# Side-chain requirements of a minibinder against a rat KH-like RNA-binding domain-containing protein

Target, KH-like RNA-binding domain-containing protein from Rattus (possibly a single domain): SRGISETEMDAANENSWWMIPENFESPFVFFIDEDQEQHIFGHGDEYLRCVEEHSNTFIQLERWFTASGQTRVTVVGPFRSKHWLVDMIWNLCNQEACHRARGQEMLDLVRKQPLTRAHLDASLTVQARDIKDLVTTWD

Starting minibinder, 67 residues: MKEKEKKVAKNMILKLLRRYGNIDEETLFARFKGFADFLEISEGELEEIIKEVIKEYKKEKKKKKKK

Backbone model:
Amino acid sequence: SRGISETEMDAANENSWWMIPENFESPFVFFIDEDQEQHIFGHGDEYLRCVEEHSNTFIQLERWFTASGQTRVTVVGPFRSKHWLVDMIWNLCNQEACHRARGQEMLDLVRKQPLTRAHLDASLTVQARDIKDLVTTWD
Amino acid sequence: MKEKEKKVAKNMILKLLRRYGNIDEETLFARFKGFADFLEISEGELEEIIKEVIKEYKKEKKKKKKK
């Protein structure tokens, strides 16, 4: 309805994101440590679904993928959604406390509510270069 | 070919079915063709994967009801 203006219209469009084949064509693939995987998605993946639903993505976790125990993460979804998630994770895994604090705020946000267009756009303007260092291609 | 990649594809398709249910093979194929291409999974292999996942999903639904 009209009362479901920008935020709910964005959420409705993002909830139908899976009907658009292009959102499955360029998965983001990257690695995180076991402790970070548990921090973000919870023990037994208890937060995985809410993160997926609020960010309009599907996320596959492959624990113990590397010999050192890292988890391989595969994300499909709209580009802005994938970018936002990687930005959050990059911040959470950063050595600098200010980045870790921002990452925690982002994690708390996506666990609590659906991401808005404004949230997604803010991520795009700040750290595109740094995020490319985290994301690898599947090969 | 790559069993790990096929498992990733299976799990992604299962996520979609668990979330939205009742999606036919033709729609699943259209949605995941690009994902499969990224993973270097052939169209024939994707068709097999979709059939397996639908079968597993239906088995899960019956198990929940009968249990």

The site on the target combined a face of β-strands, including Phe58, Gln60, Glu62, Thr74 and Val76, with a partly helical segment from Trp18 to Pro27 and a helix bearing Arg49 and Glu52. In the starting complex, binder helix 1 laid Val8 and Met12 against the strands, while its Lys15 and Arg19 formed salt bridges with target Glu52, and its Glu5 with target Arg72. Binder helix 2 met the Trp18–Pro27 segment through Arg31, Phe32, Phe35 and Phe38.

All structures and binding changes were computed by evaluating predicted interfaces, and none was measured. Each step made a substitution in the parent, the best design up to that point, and was compared with it.

## The central strands and the Trp18–Pro27 segment

The first step, M12F in helix 1, lowered predicted affinity sharply. Binder Met12 had rested against Phe58, Ile59, Gln60, Thr74 and Val76 on the target's strands, and phenylalanine touched the same residues. The contacts therefore did not explain the loss, although a rigid ring may fit this surface less well than a flexible methionine. Met12 was retained.

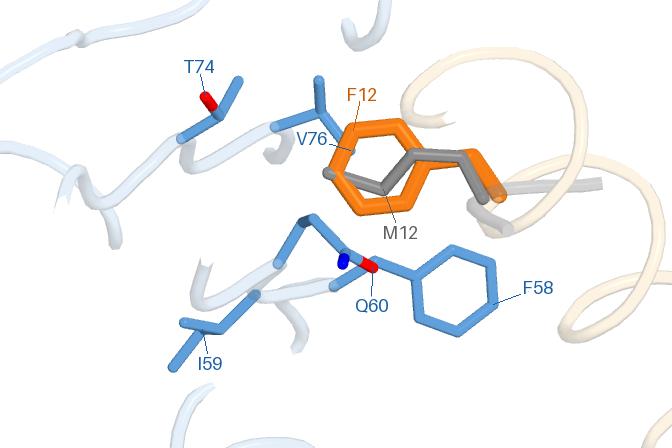
M12F, with the old side chain in gray, the new one in orange, and target Phe58, Ile59, Gln60, Thr74 and Val76 in blue. These views use one predicted model apiece and draw its polar contacts as dashes; the discussion ignores those that don't recur across predictions.

With R31L, in helix 2, predicted affinity rose. The arginine had touched target Met19 and hydrogen-bonded to the backbone of Trp18 and Met19, whereas leucine lay against Met19, Ile20 and Pro21. Elsewhere, binder Tyr20 reached target Phe58, and binder Phe35 lost its backbone hydrogen bond with target Phe24. Broader nonpolar contact apparently outweighed the lost hydrogen bonds, and this design became the parent.

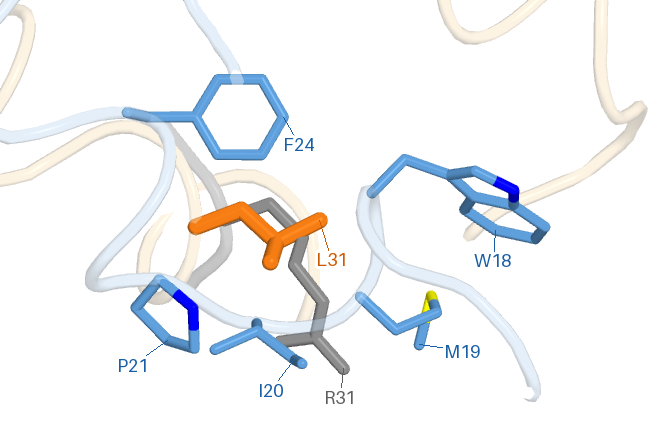
R31L beside target Trp18, Met19, Ile20, Pro21 and Phe24.

I41V, in a binder loop, left predicted affinity about the same. Neither isoleucine nor the smaller valine made lasting contact with the target, which probably explains the indifference. The substitution was not carried forward.

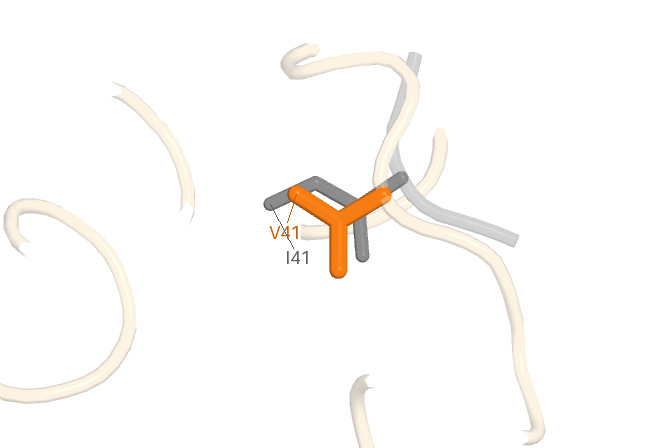
I41V, with no target residue near enough to be drawn.

Predicted affinity fell with L31N. Asparagine restored a hydrogen bond from helix 2 to the backbone of target Trp18 but gave up leucine's contacts with Met19, Ile20 and Pro21. Since the two side chains are similar in size, the comparison suggested that this patch favors nonpolar surface. Leucine stayed.

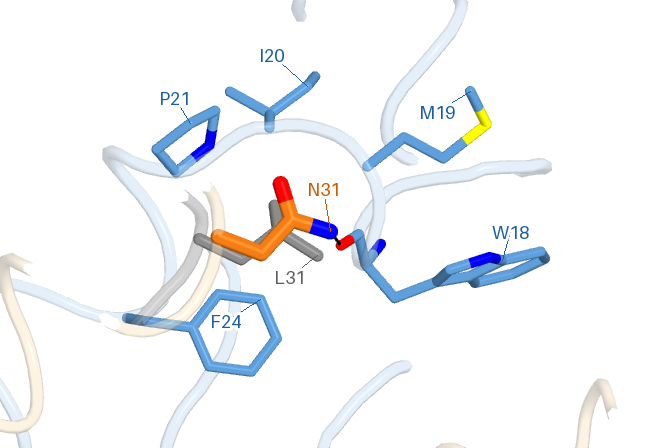
L31N with target residues Trp18 to Pro21 and Phe24.

F38L, farther along helix 2, was expected to reduce affinity. The phenylalanine had covered target Pro27 and Val29; leucine kept Pro27 but exchanged Val29 for Glu25. Although binder Leu31 gained target Trp18, binder Val8 lost target Glu62, and binder Met12 and Tyr20 lost target Phe58. The larger ring may have helped seat both helices, and it remained in the parent.

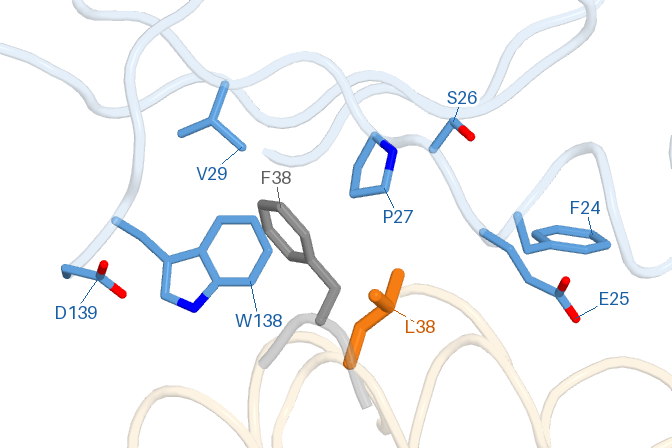
F38L near target Phe24, Glu25, Pro27, Val29 and Trp138.

The loop substitution I23L made no appreciable difference to predicted affinity. The parent's isoleucine had no stable partner on the target, while leucine reached Met19, and binder Leu16 also met target Phe24. These added contacts brought no evident benefit, and the parent was unchanged.

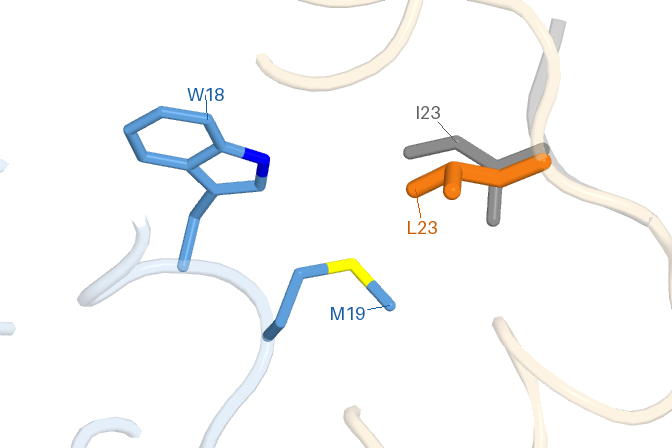
I23L next to target Trp18 and Met19.

## The surface around Glu62 and Thr74

After K4E, a charge reversal early in helix 1, predicted affinity was essentially unchanged. Lysine had leaned on target Trp64 and Phe65, whereas glutamate only grazed Glu62, Phe65 and Arg72. Binder Phe35 also lost contact with target Thr74. Position 4 seemed to contribute little with either charge, and lysine was kept.

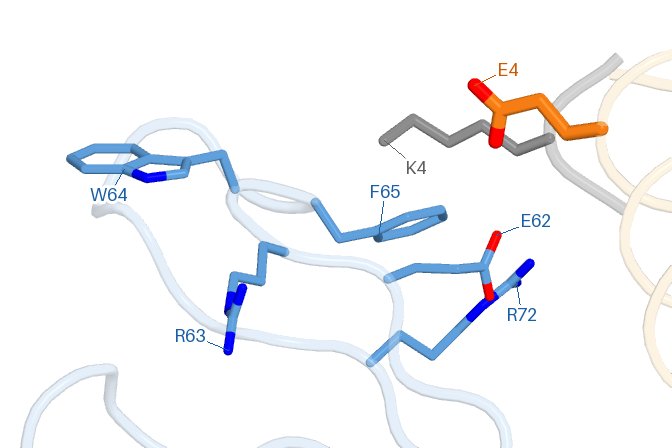
K4E with target Glu62, Trp64, Phe65 and Arg72.

F35I, in helix 2, caused a large fall in predicted affinity. Phenylalanine had spanned target Phe24, Pro27, Thr74 and Val76. Isoleucine packed only against Pro27, although its backbone hydrogen-bonded to that of Phe24. Binder Met12 and Leu31 also lost target Phe58 and Ile20, respectively. A short, β-branched side chain probably could not reach across to the strands, and the substitution was discarded.

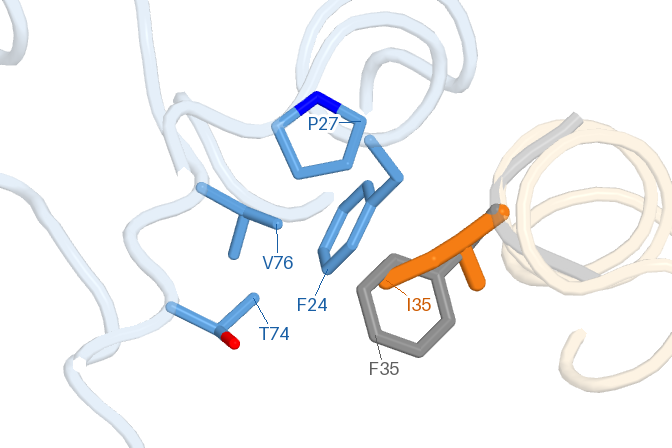
F35I among target Phe24, Pro27, Thr74 and Val76.

Predicted affinity was higher with V8L, in helix 1. In the parent, valine contacted only target Glu62, while leucine extended to Gln60 and Thr74 as well. These polar residues carry methylene or methyl groups, which the longer side chain plausibly covered more fully. The design with R31L+V8L became the parent.

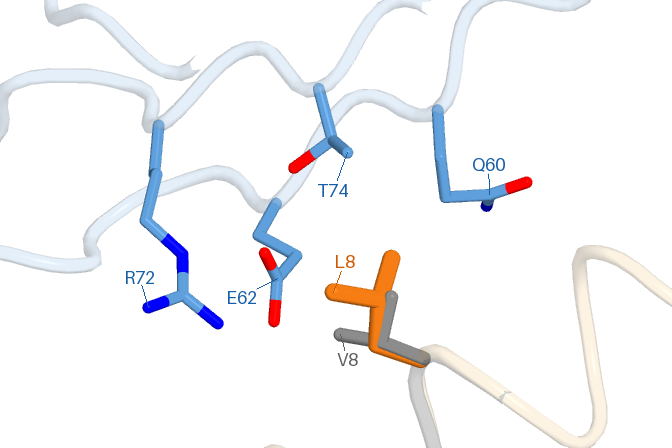
V8L facing target Gln60, Glu62, Arg72 and Thr74.

## Glu52 and the neighboring strands

K15F, in helix 1, was expected to hurt affinity severely. Lysine had lain along target Glu52 and Phe58, forming a salt bridge with Glu52 and a hydrogen bond to the Ile59 backbone. Phenylalanine touched target Trp17, Glu52 and Phe58 but could form neither polar bond. The binder also shifted: its Glu5 lost the salt bridge to target Arg72, its Lys4 approached that like charge, and its Leu16 left target Phe58. Lys15, which was retained, thus appeared to help position the helix.

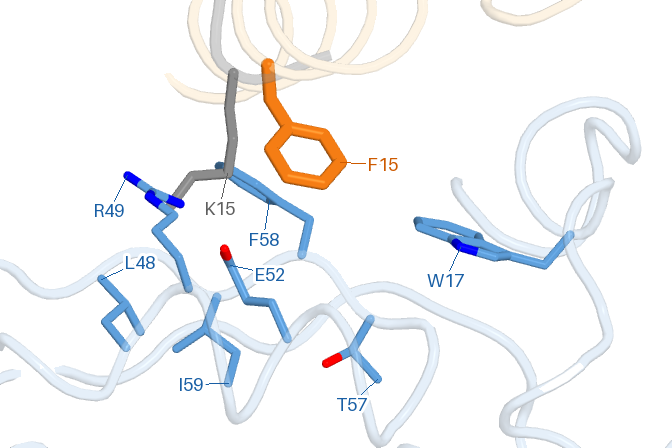
K15F with target Trp17, Arg49, Glu52, Phe58 and Ile59.

With K15L, predicted affinity was lower. Leucine preserved the contact with target Phe58 but lost the bonds to Glu52 and Ile59, and a new contact between binder Met12 and target Gln60 did not compensate. It presumably replaced lysine's hydrocarbon stem while offering nothing in place of the charged tip. The parent stood.

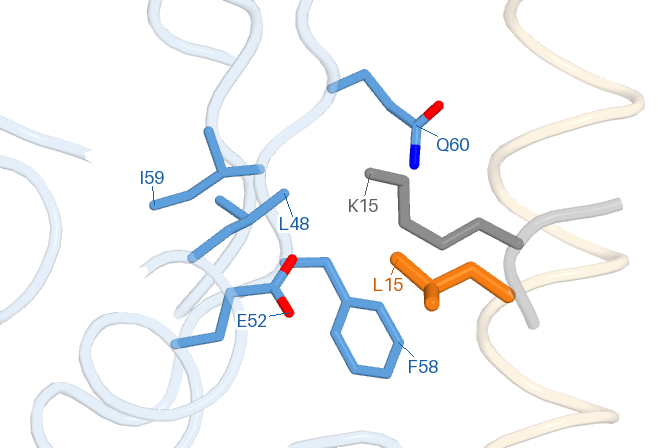
K15L beside target Leu48, Glu52, Phe58, Ile59 and Gln60.

Predicted affinity fell steeply with L8W. Tryptophan retained leucine's contacts with target Gln60 and Thr74 and added a hydrogen bond to Thr74, but lost Glu62. The indole was probably too bulky to sit well between helix 1 and the strands, so leucine remained the better fit and was kept.

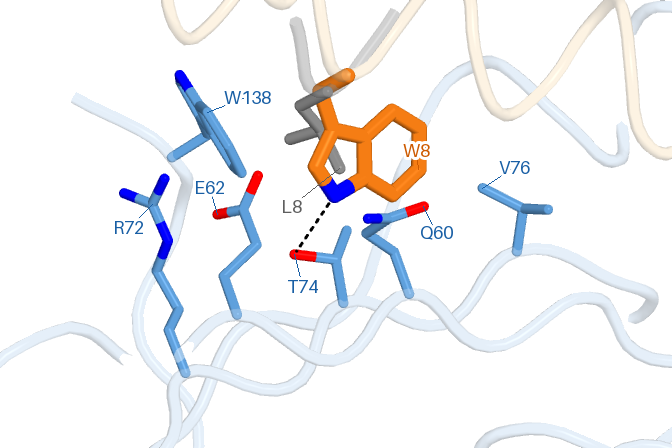
L8W near target Gln60, Glu62, Thr74, Val76 and Trp138.

R19A, later in helix 1, had little effect on predicted affinity. Arginine had touched target Arg49 and Phe58 and formed a salt bridge with Glu52; alanine kept only Phe58. Losing the bridge may have been offset by relief of repulsion from Arg49, or by new contacts of binder Met12 and Lys15 with target Thr74 and Gln60, respectively. The substitution was not adopted.

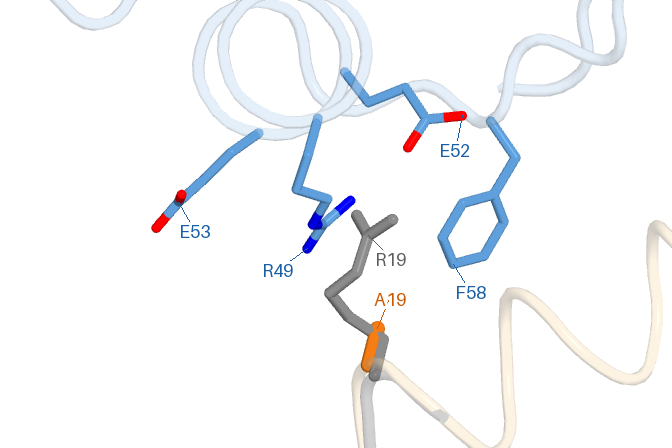
R19A with target Arg49, Glu52, Glu53 and Phe58.

K15W gave a far lower predicted affinity. Tryptophan rested on target Trp17 and Phe58 without lysine's bonds to Glu52 and Ile59. As with phenylalanine, the binder moved and its Glu5 parted from target Arg72. Together, the variants at position 15 suggested that removing the amine was costly and that aromatic bulk added a further penalty. Lysine stayed in place.

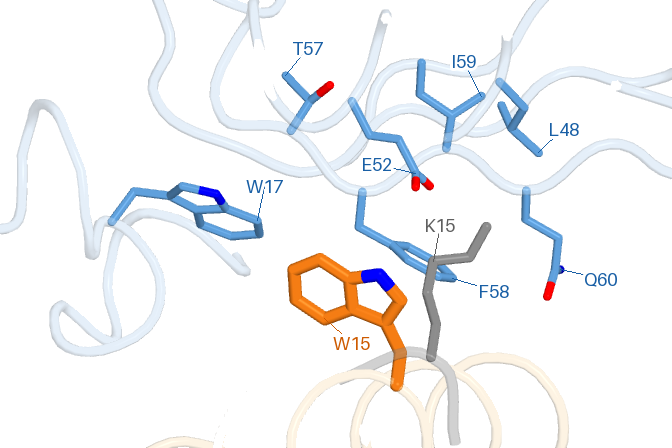
K15W among target Trp17, Glu52, Phe58, Ile59 and Gln60.

## The contact faces and margins of both helices

L31A, in helix 2, was expected to reduce affinity greatly. Alanine lost leucine's contacts with target Met19, Ile20 and Pro21 and merely brushed Trp18 and Phe24. Helix 1 gained some contacts, but its Tyr20 lost target Phe58. Read alongside arginine and asparagine, this implied that position 31 needs reach as well as nonpolar character. Alanine was rejected.

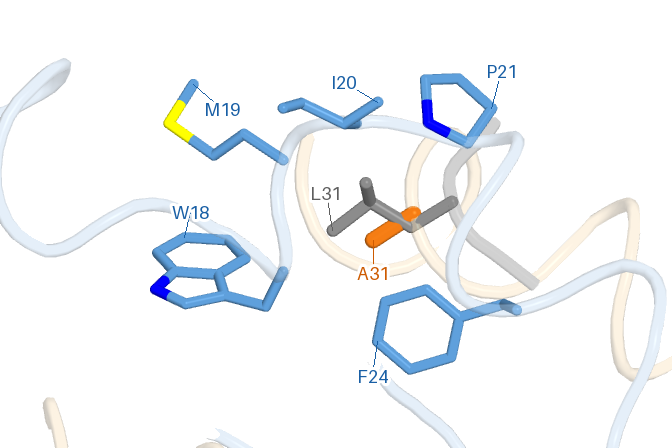
L31A facing target Trp18, Met19, Ile20, Pro21 and Phe24.

F35Y lowered predicted affinity. Tyrosine maintained the ring's contacts with target Phe24, Pro27 and Val76 and hydrogen-bonded to Gln60, but no longer touched Thr74. Binder Leu8 and Met12 made new interactions with target Gln60, yet Leu8 lost target Thr74, and the bridge from binder Glu5 to target Arg72 broke. Accommodating the hydroxyl may have cost more than its bond returned. The parent kept phenylalanine.

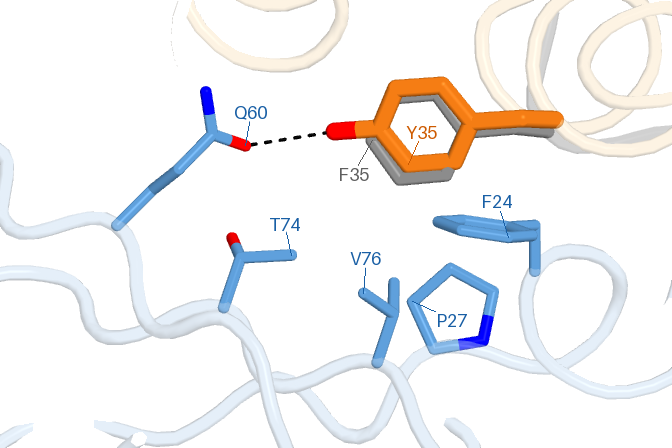
F35Y with target Phe24, Pro27, Gln60, Thr74 and Val76.

L8M, in helix 1, was expected to hurt affinity. Methionine met target Gln60, Glu62 and Thr74 just as leucine had, so the contacts offered no explanation. One possibility is that the more flexible chain was costlier to order. It was not carried forward.

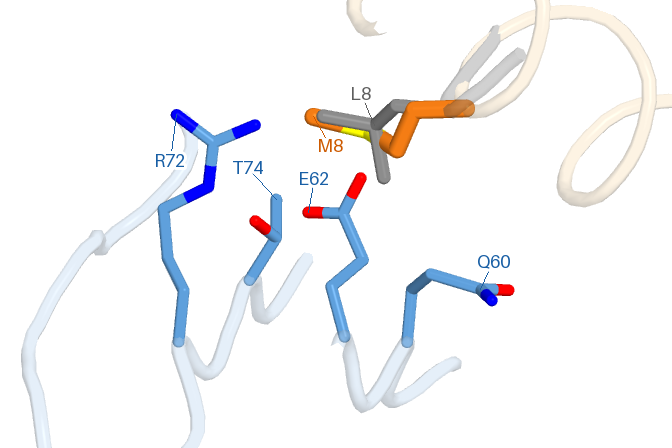
L8M beside target Gln60, Glu62, Arg72 and Thr74.

Predicted affinity held roughly steady with T27M, in helix 2. Threonine had scarcely reached target Met19, and methionine made fuller contact with it. As with I23L, extra contact with Met19 appeared to be worth little, and the parent was retained.

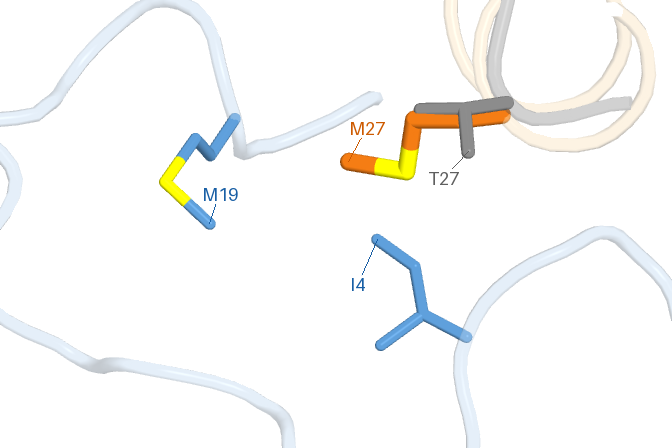
T27M near target Ile4 and Met19.

K4E, now made in the parent containing Leu8, produced no clear change in predicted affinity. Lysine's contact with target Phe65 gave way to glancing contacts with Glu62 and Arg72. This again suggested a tolerant position at the edge of the interface, and the substitution was set aside.

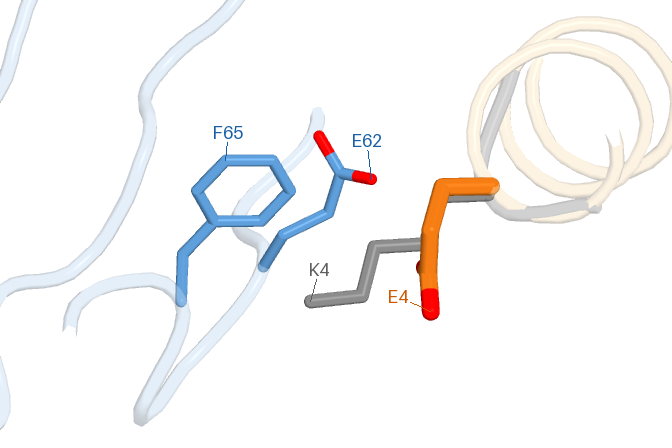
K4E next to target Glu62 and Phe65.

## The interface as a whole

The best design carried R31L+V8L, and its predicted affinity was far higher than that of the starting minibinder. Each substitution had helped in its own step, and the resulting interface was predicted with confidence.

Final minibinder: MKEKEKKLAKNMILKLLRRYGNIDEETLFALFKGFADFLEISEGELEEIIKEVIKEYKKEKKKKKKK

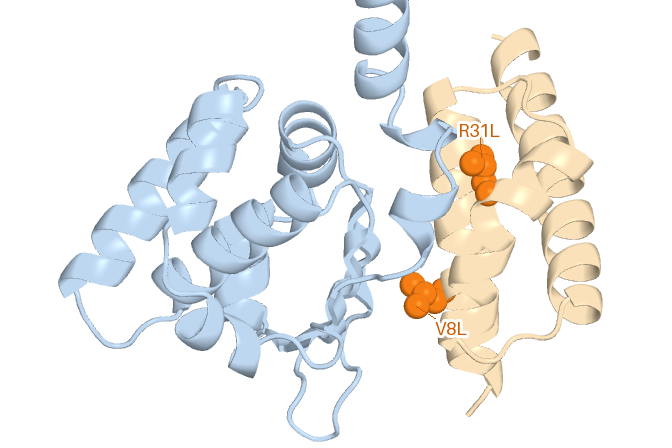
The final complex, with the target in pale blue, the binder in pale orange, and the side chains from R31L+V8L as orange spheres.

Against this target, the predictions favored closely fitted nonpolar side chains together with a charged anchor. On binder helix 1, they preferred leucine at position 8 over target Gln60, Glu62 and Thr74, methionine at 12 against Phe58 and Val76, and lysine at 15 to engage Glu52 and the Ile59 backbone. On helix 2, they preferred leucine at 31 on target Met19, Ile20 and Pro21, phenylalanine at 35 reaching from Phe24 and Pro27 to the strands, and phenylalanine at 38 over Pro27 and Val29. Binder positions 4, 19, 23, 27 and 41 were indifferent to the substitutions tried.

The predictions disfavored the aromatic replacements tried at binder positions 8, 12 and 15, loss of the amine at 15, polar or very small side chains at 31, and aliphatic replacements for the rings at 35 and 38. They also argued against trading fit for a hydrogen bond: asparagine at 31, tryptophan at 8, and isoleucine or tyrosine at 35 each gained one, and each lowered predicted affinity.